The target is a DUF6894 domain-containing protein, possibly one domain of a longer sequence: MKRYFFDLRDGDELTPDDEGLELSTMEAVQEEAARSLADMARDASRRPHNGAGHRMAIEVRDDTGPVLQAKFTFQIDRLKH

The starting binder is an antibody Fv, with VH and VL each numbered sequentially along the chain shown: VH: EVQLQQSGAELVRPGASVKLSCTASGFTDTILYIHWVKQRPEQGLEWIGRINIDSGKAEYDPSFQGKATITADTSSNTAYLELSSLTSEDTAVYYCTRRRHSTYRFFAYWGQGTSVTVSS VL: DIQMTQSPASLSASVGETVTITCRASGNIYSYLAWYQQKQGKSPQLLVYNADNLADGVPSRFSGSGSGTQYSLKINSLQPEDFGSYYCQHYHLGKPRTFGGGTKLEVK

Backbone model:
Amino acid sequence: MKRYFFDLRDGDELTPDDEGLELSTMEAVQEEAARSLADMARDASRRPHNGAGHRMAIEVRDDTGPVLQAKFTFQIDRLKH
Amino acid sequence: EVQLQQSGAELVRPGASVKLSCTASGFTDTILYIHWVKQRPEQGLEWIGRINIDSGKAEYDPSFQGKATITADTSSNTAYLELSSLTSEDTAVYYCTRRRHSTYRFFAYWGQGTSVTVSS
Amino acid sequence: DIQMTQSPASLSASVGETVTITCRASGNIYSYLAWYQQKQGKSPQLLVYNADNLADGVPSRFSGSGSGTQYSLKINSLQPEDFGSYYCQHYHLGKPRTFGGGTKLEVK
């Protein structure tokens, strides 16, 4: 068991995880990051689009520093038909 | 799924102490923190503090320093709230609660509450 | 610290009516706001998270909205089971997680 912190990145805004989760495998860390990112992506689809691409990430760290990140870029390009 | 089972109602006298428990079960992840919340009759919710179940380290709202002591037993996934020097203002329902996972920092799981009545 | 001001403190309404409860933060909370429902004698239950996302199993007659410092919970076509207390809560980064004062929704 090792403690991992799942920071939320929304563009340039970072929301540090002040609690963390103890997980025993890197697979579990990846699954949690992916699940959290999926929730963020679902929530982002409900917000007004500002015309530029929207970059989001879950940035995972342990006590020694960065471990991995999961990224999502949401962009709508209008194509006249 | 995750359940937070709290101990039973308490009827206590002023000046005494009481220790409430909250046991977590049915979860698929390791619980790091259990939070405690107070609700006086016909009043709102007040955050008391939280404890890291594994490390036993607790953090308190300043208004509960000296009133509340939060401890844990890692082997049973149980958190405890001890209230000391009880007065009528401590008469309340006490809830334990936790967040679901990293993205959802709100309280997704709540215990059923423990009623504490302080009467002379 | 961010203070949450919830209004009204109490509200009387009839089944079938539409009601709105508001929550104002003393500073920007960037939509990190949840709404809880608490029925008499029960624990709080999550209704809305991140200002406008319904929790699983919550009926579509509930909706949340707002941004910055101003947030609302709307209940369309009230049902008998909707009466009880409602609380907002912010969870913005680096600030205490605080609750609004609550709104008691009573049958008229």

Every structure and every verdict on binding here comes out of structure prediction; nothing has been measured.

If VL L93G went into the starting binder, would the complex with the target be more or less stable?

Prediction: More stable, by a plain margin, so G93 is carried forward in a new incumbent. L93 sits in CDR-L3 and rests against target T15 and P16. Glycine has no side chain to put there, and only a faint contact with T15 remains. Elsewhere, VH R105 gains a contact with target L8. Losing a greasy contact doesn't obviously help, and the contacts don't settle why it does here.

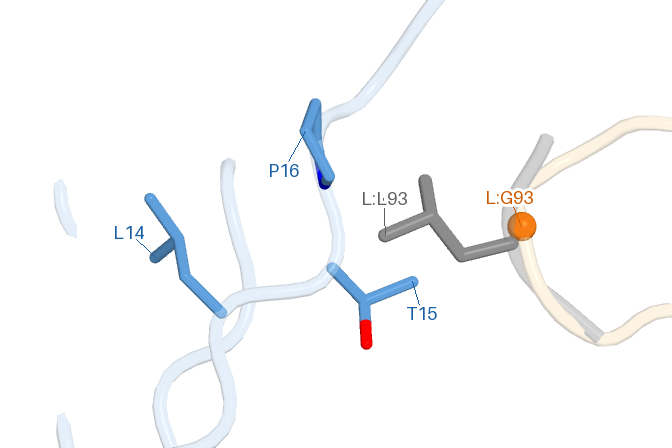
VL L93G, with target L14, T15 and P16 in blue, the old side chain in gray and the new residue in orange. In every panel, a dashed line is a polar contact in that particular model; the text goes by what most predictions agree on, which may be fewer bonds.

Judge the variant that pairs VH N52E with VL G94L: does binding to the target drop?

Prediction: No, it climbs, and by a large margin. Both mutations join G93 in the incumbent. In CDR-H2, N52 has only a slight contact with target R3, while E52 forms a salt bridge with it. In CDR-L3, G94 just grazes target D18, while L94 lies against it. Pairing a negative side chain with an arginine is a likely source of gain, but the two mutations arrive together, so neither can claim the credit. VH T30 and VL Y30 also pick up hydrogen bonds, to target E22 and E13.

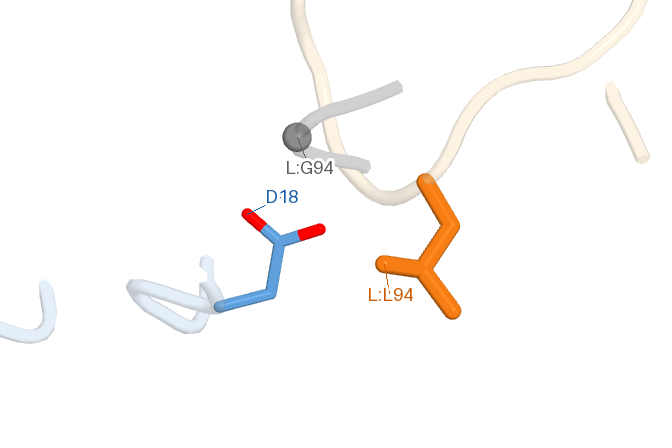
VL G94L beside target D18.

Would the VL D52A variant hurt the binder's grip on the target?

Prediction: Yes, it would weaken binding, plainly though not drastically. The incumbent keeps D52. This CDR-L2 aspartate forms salt bridges with target R46 and R47; alanine has no charge and keeps only a trace of contact with R46. VH Y104 also loses its hydrogen bond to target R42. The likely reason is the lost negative charge facing two arginines.

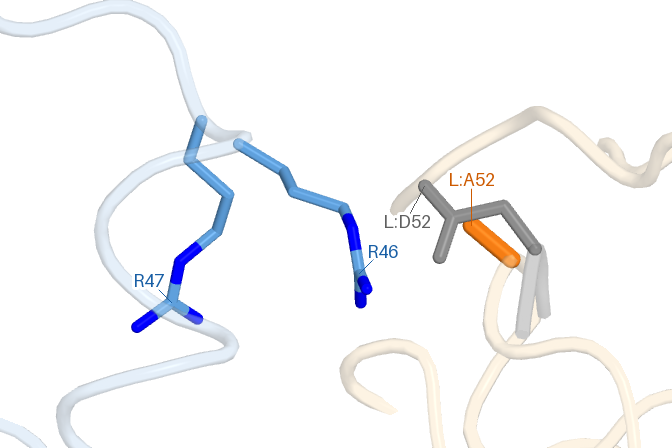
VL D52A beside target R46 and R47.

If VL Y30Q and VL N53F went in together, would the complex be more or less stable?

Prediction: Less stable, by a plain margin, and the incumbent stands. In CDR-L1, Y30 both touches target E13 and hydrogen-bonds to it; Q30 keeps the touch but not the bond. In CDR-L2, N53 hydrogen-bonds to target D43 and R46. F53 lies against D43, R46 and R47 instead, but its side chain can't hydrogen-bond. Swapping polar bonds for surface contact in such a charged area may be a poor trade, though the pair can't be split into separate effects.

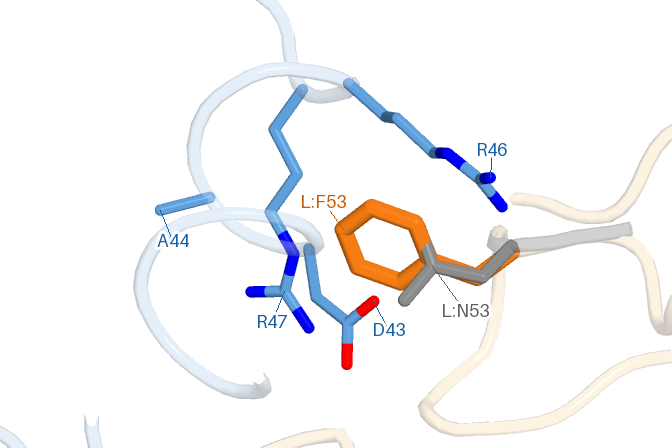
VL N53F, with the old binder laid onto the new pose, near target D43, A44, R46 and R47.

Judge the variant with VH R50L and VH T103F: does binding to the target drop?

Prediction: Yes, it drops, and far. Neither mutation is kept. In the incumbent, R50 in CDR-H2 forms salt bridges with target D18 and E19, and T103 in CDR-H3 hydrogen-bonds to D39 and rests against it. The variant's predicted pose is too uncertain to read new contacts from. Leucine can't replace arginine's positive charge, which may matter beside two acids, but the share owed to T103F is unknown.

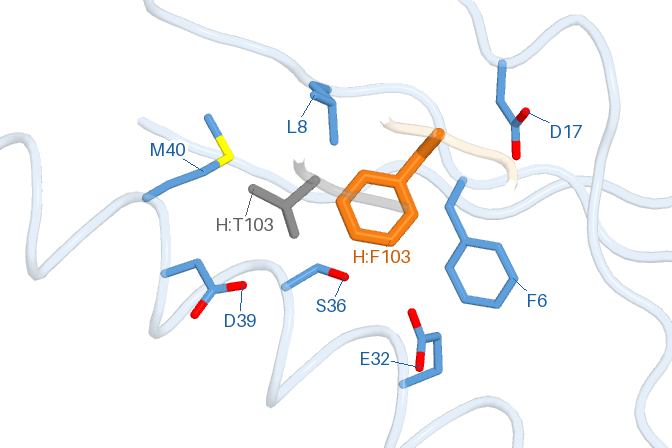
VH T103F, with the variant laid onto the earlier design's pose, near target F6, L8, D17, E32, S36, D39 and M40.

Would a variant carrying VH Y104K and VL Y32K hurt the binder's grip on the target?

Prediction: Yes, it would weaken binding, by a plain margin, so both tyrosines stay. In CDR-H3, Y104 lies against target D39 and D43 and hydrogen-bonds to R42, D43 and the D39 backbone. K104 gains salt bridges with D39 and D43, but it also brings positive charge close to R42. In CDR-L1, Y32 rests against L8 and T15, and K32 keeps only a light touch on T15. The new salt bridges evidently don't cover the combined losses, which may include the aromatic contact with L8.

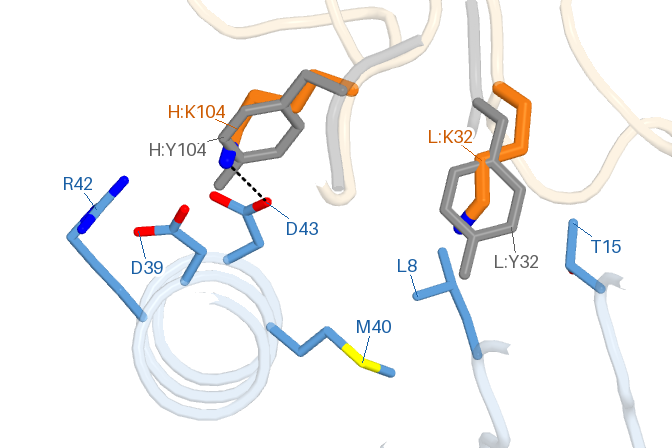
VH Y104K and VL Y32K near target L8, T15, D39, M40, R42 and D43.

If VH L32W and VH R105L went in together, would the complex be more or less stable?

Prediction: Less stable, by a large margin. The incumbent is unchanged. L32, in CDR-H1, nestles against target R3, L21 and E22. R105, in CDR-H3, hydrogen-bonds to the backbone of F6 and P16 and lies against L8 and D17. No trustworthy pose comes back for the variant, so its contacts can't be compared. Leucine can't make the arginine's hydrogen bonds, a plausible part of the loss, but this step can't say what tryptophan does alone.

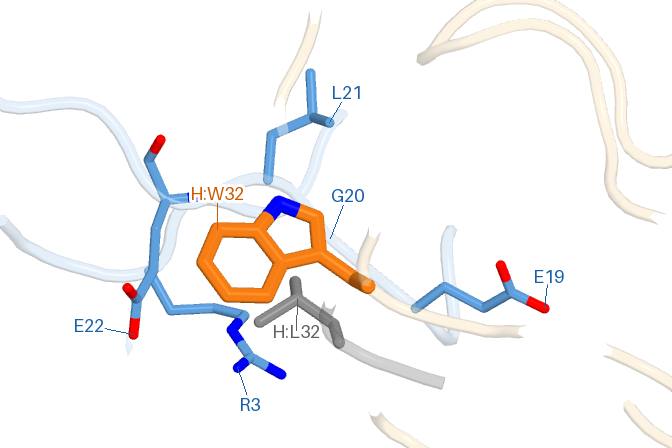
VH L32W near target R3, E19, G20, L21 and E22.

Judge the variant with VH Y33F and VL Y30E: does binding to the target drop?

Prediction: Yes, it drops, and by a lot, so neither mutation is adopted. In CDR-H1, F33 still rests against target E19, just as Y33 does. In CDR-L1, Y30 gives up its hydrogen bond to E13 for a glutamate that sets negative charge close to negative charge. That repulsion is the clearer suspect, though the mutations aren't separated. VH D54 also loses its salt bridge with target R3.

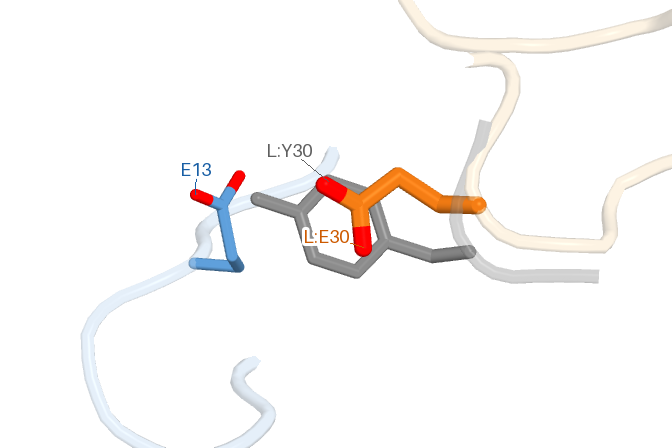
VL Y30E beside target E13.

Would the VL D52N variant hurt the binder's grip on the target?

Prediction: Yes, it would weaken binding, again by a plain margin, and D52 remains. Asparagine is nearly the same size as aspartate but carries no charge. The salt bridges with target R46 and R47 vanish, leaving a slight contact with R46. Since D52A fares worse than the incumbent too, charge looks more important here than size. Hydrogen bonds from VH Y104 to R42 and from VL H92 to E13 are also lost.

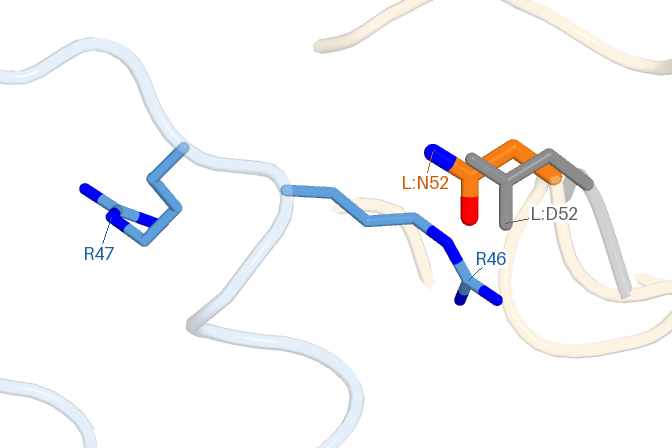
VL D52N beside target R46 and R47.

If VH R105V went into the incumbent, would the complex be more or less stable?

Prediction: Less stable, and far so; R105 is retained. This time the position is tested alone. The arginine's hydrogen bonds to the backbone of target F6 and P16 disappear, along with its contacts with L8 and D17, and V105 finds no lasting contact of its own. Valine is shorter and has no polar group in its side chain, which probably explains much of the loss.

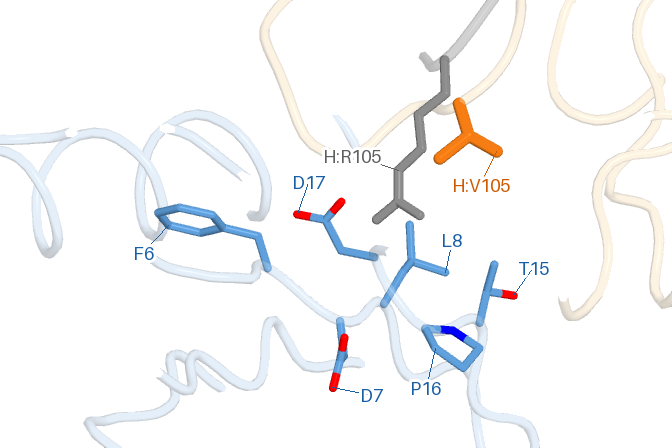
VH R105V near target F6, D7, L8, T15, P16 and D17.

Judge the variant with VH T30S and VH Y33K: does binding to the target drop?

Prediction: Yes, it drops, by a large margin, and the incumbent holds. Both residues are in CDR-H1. T30 hydrogen-bonds to target E22 and touches it, while Y33 lies against E19. Lysine near a glutamate might sound attractive on charge alone, yet the variant gives no reliable pose to show whether they pair. The contacts therefore don't explain the result, and the blame can't be divided.

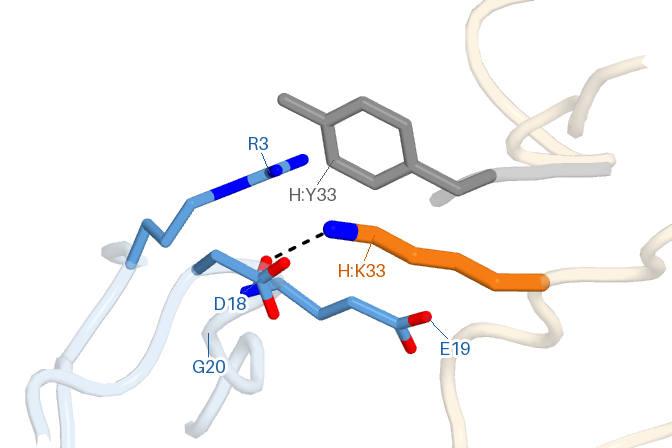
VH Y33K near target R3, D18, E19 and G20.

Would a variant carrying VH Y33V and VL D52N hurt the binder's grip on the target?

Prediction: Yes, it would weaken binding, and heavily. Nothing changes in the incumbent. N52 again loses the salt bridges with target R46 and R47. V33 still touches E19, but VH L32 loses its contact with R3 and VH T30 its hydrogen bond to E22. D52N alone costs less than this pair, so Y33V probably adds harm, perhaps because valine is smaller and not aromatic.

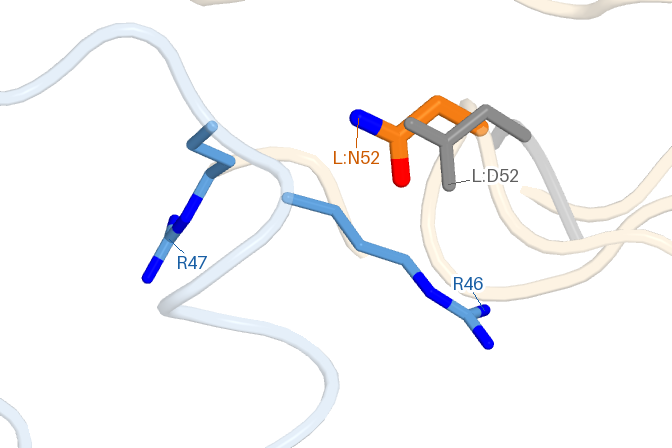
VL D52N, here paired with VH Y33V, beside target R46 and R47.

If VH H101F went in, would the complex be more or less stable?

Prediction: Less stable, by a plain margin, so H101 stays. This CDR-H3 residue rests against target L21, and F101 does the same, so the local contact doesn't explain the drop. The changes lie elsewhere: VH T30 loses its hydrogen bond to E22, and VH Y104 its bond to R42. VH R105 gains a salt bridge with D17 but leaves L8.

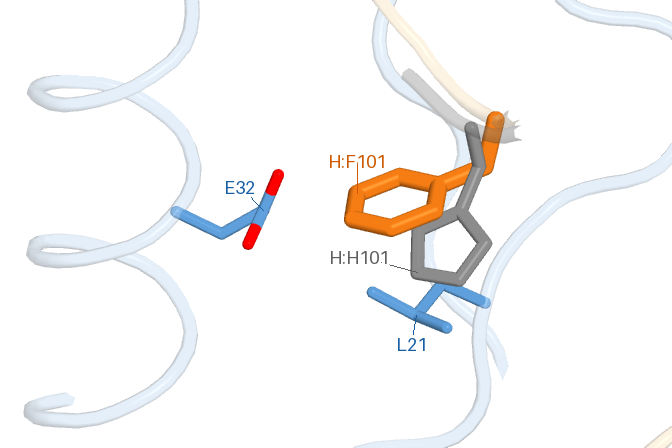
VH H101F near target L21 and E32.

Judge the variant with VL N50D and VL L94V: does binding to the target drop?

Prediction: Yes, it drops, and by a large margin; both mutations are left out. In CDR-L2, N50 hydrogen-bonds to target D43, and its backbone bonds to R47. D50 instead places a negative charge near D43's own. In CDR-L3, V94 still lies against D18 and also reaches P16. Repulsion at position 50 is the likelier problem, but the pair leaves that unproven.

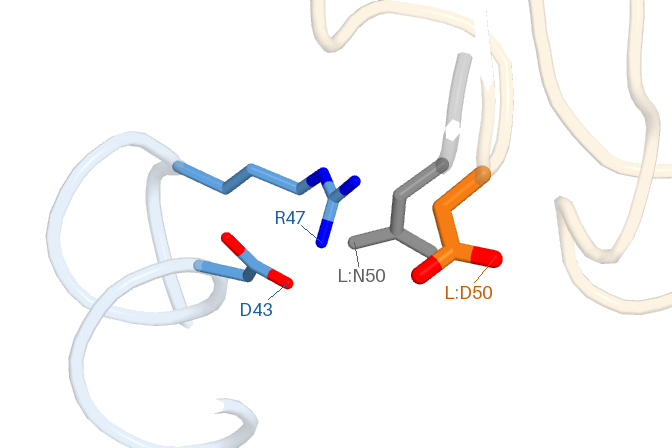
VL N50D beside target D43 and R47.

Would a variant carrying VH L32M and VL Y30K hurt the binder's grip on the target?

Prediction: Yes, it would weaken binding, by a large margin, and the incumbent stays as it was. M32 keeps its contacts with target R3 and E22 but loses L21. K30 still touches E13 without the tyrosine's hydrogen bond, and no salt bridge appears despite the opposite charges. VH D54 loses its salt bridge with R3 as well. Either mutation could be responsible.

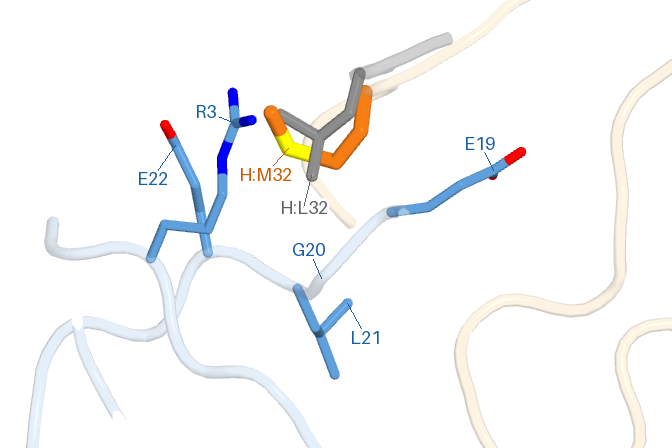
VH L32M near target R3, E19, G20, L21 and E22.

So which binder stands at the end? The best is the starting Fv with VL L93G, VH N52E and VL G94L, predicted to bind far better than the start: VH: EVQLQQSGAELVRPGASVKLSCTASGFTDTILYIHWVKQRPEQGLEWIGRIEIDSGKAEYDPSFQGKATITADTSSNTAYLELSSLTSEDTAVYYCTRRRHSTYRFFAYWGQGTSVTVSS VL: DIQMTQSPASLSASVGETVTITCRASGNIYSYLAWYQQKQGKSPQLLVYNADNLADGVPSRFSGSGSGTQYSLKINSLQPEDFGSYYCQHYHGLKPRTFGGGTKLEVK

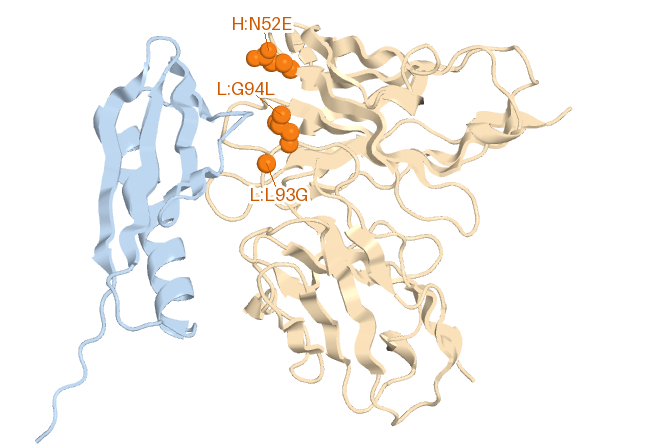
The whole final complex, with the target in pale blue, the binder in pale orange and the side chains that differ from the start as orange spheres.

What, then, does this target want from a binder? The predictions favor matching its charges patch by patch. Near target R46 and R47, they favor a negative side chain at VL 52: both neutral replacements tested alone do worse. Near R3, E52 of VH looks useful beside D54, though it arrives together with VL L94.

Against the acidic stretch D17 to E19, they favor arginine. VH R105 has the firmest support, since valine alone is far worse there; it also reaches the backbone of F6 and P16. VH R50 probably matters too, but it is tested only alongside T103F.

Tyrosine seems to suit VL 30, beside E13, and VH 33, beside E19. Every replacement tried at either does worse, though always with a second mutation. VH Y104 and VL Y32 are replaced only together, so their separate worth is open. VH H101 is better left alone, for reasons the contacts don't show.

What should a designer avoid? Negative charge near E13 or D43 is a sensible worry, as is giving up polar bonds for greasy contact around D43 and R46. And a kept contact is no guarantee: several variants still touch the same target residue and are predicted to bind less well.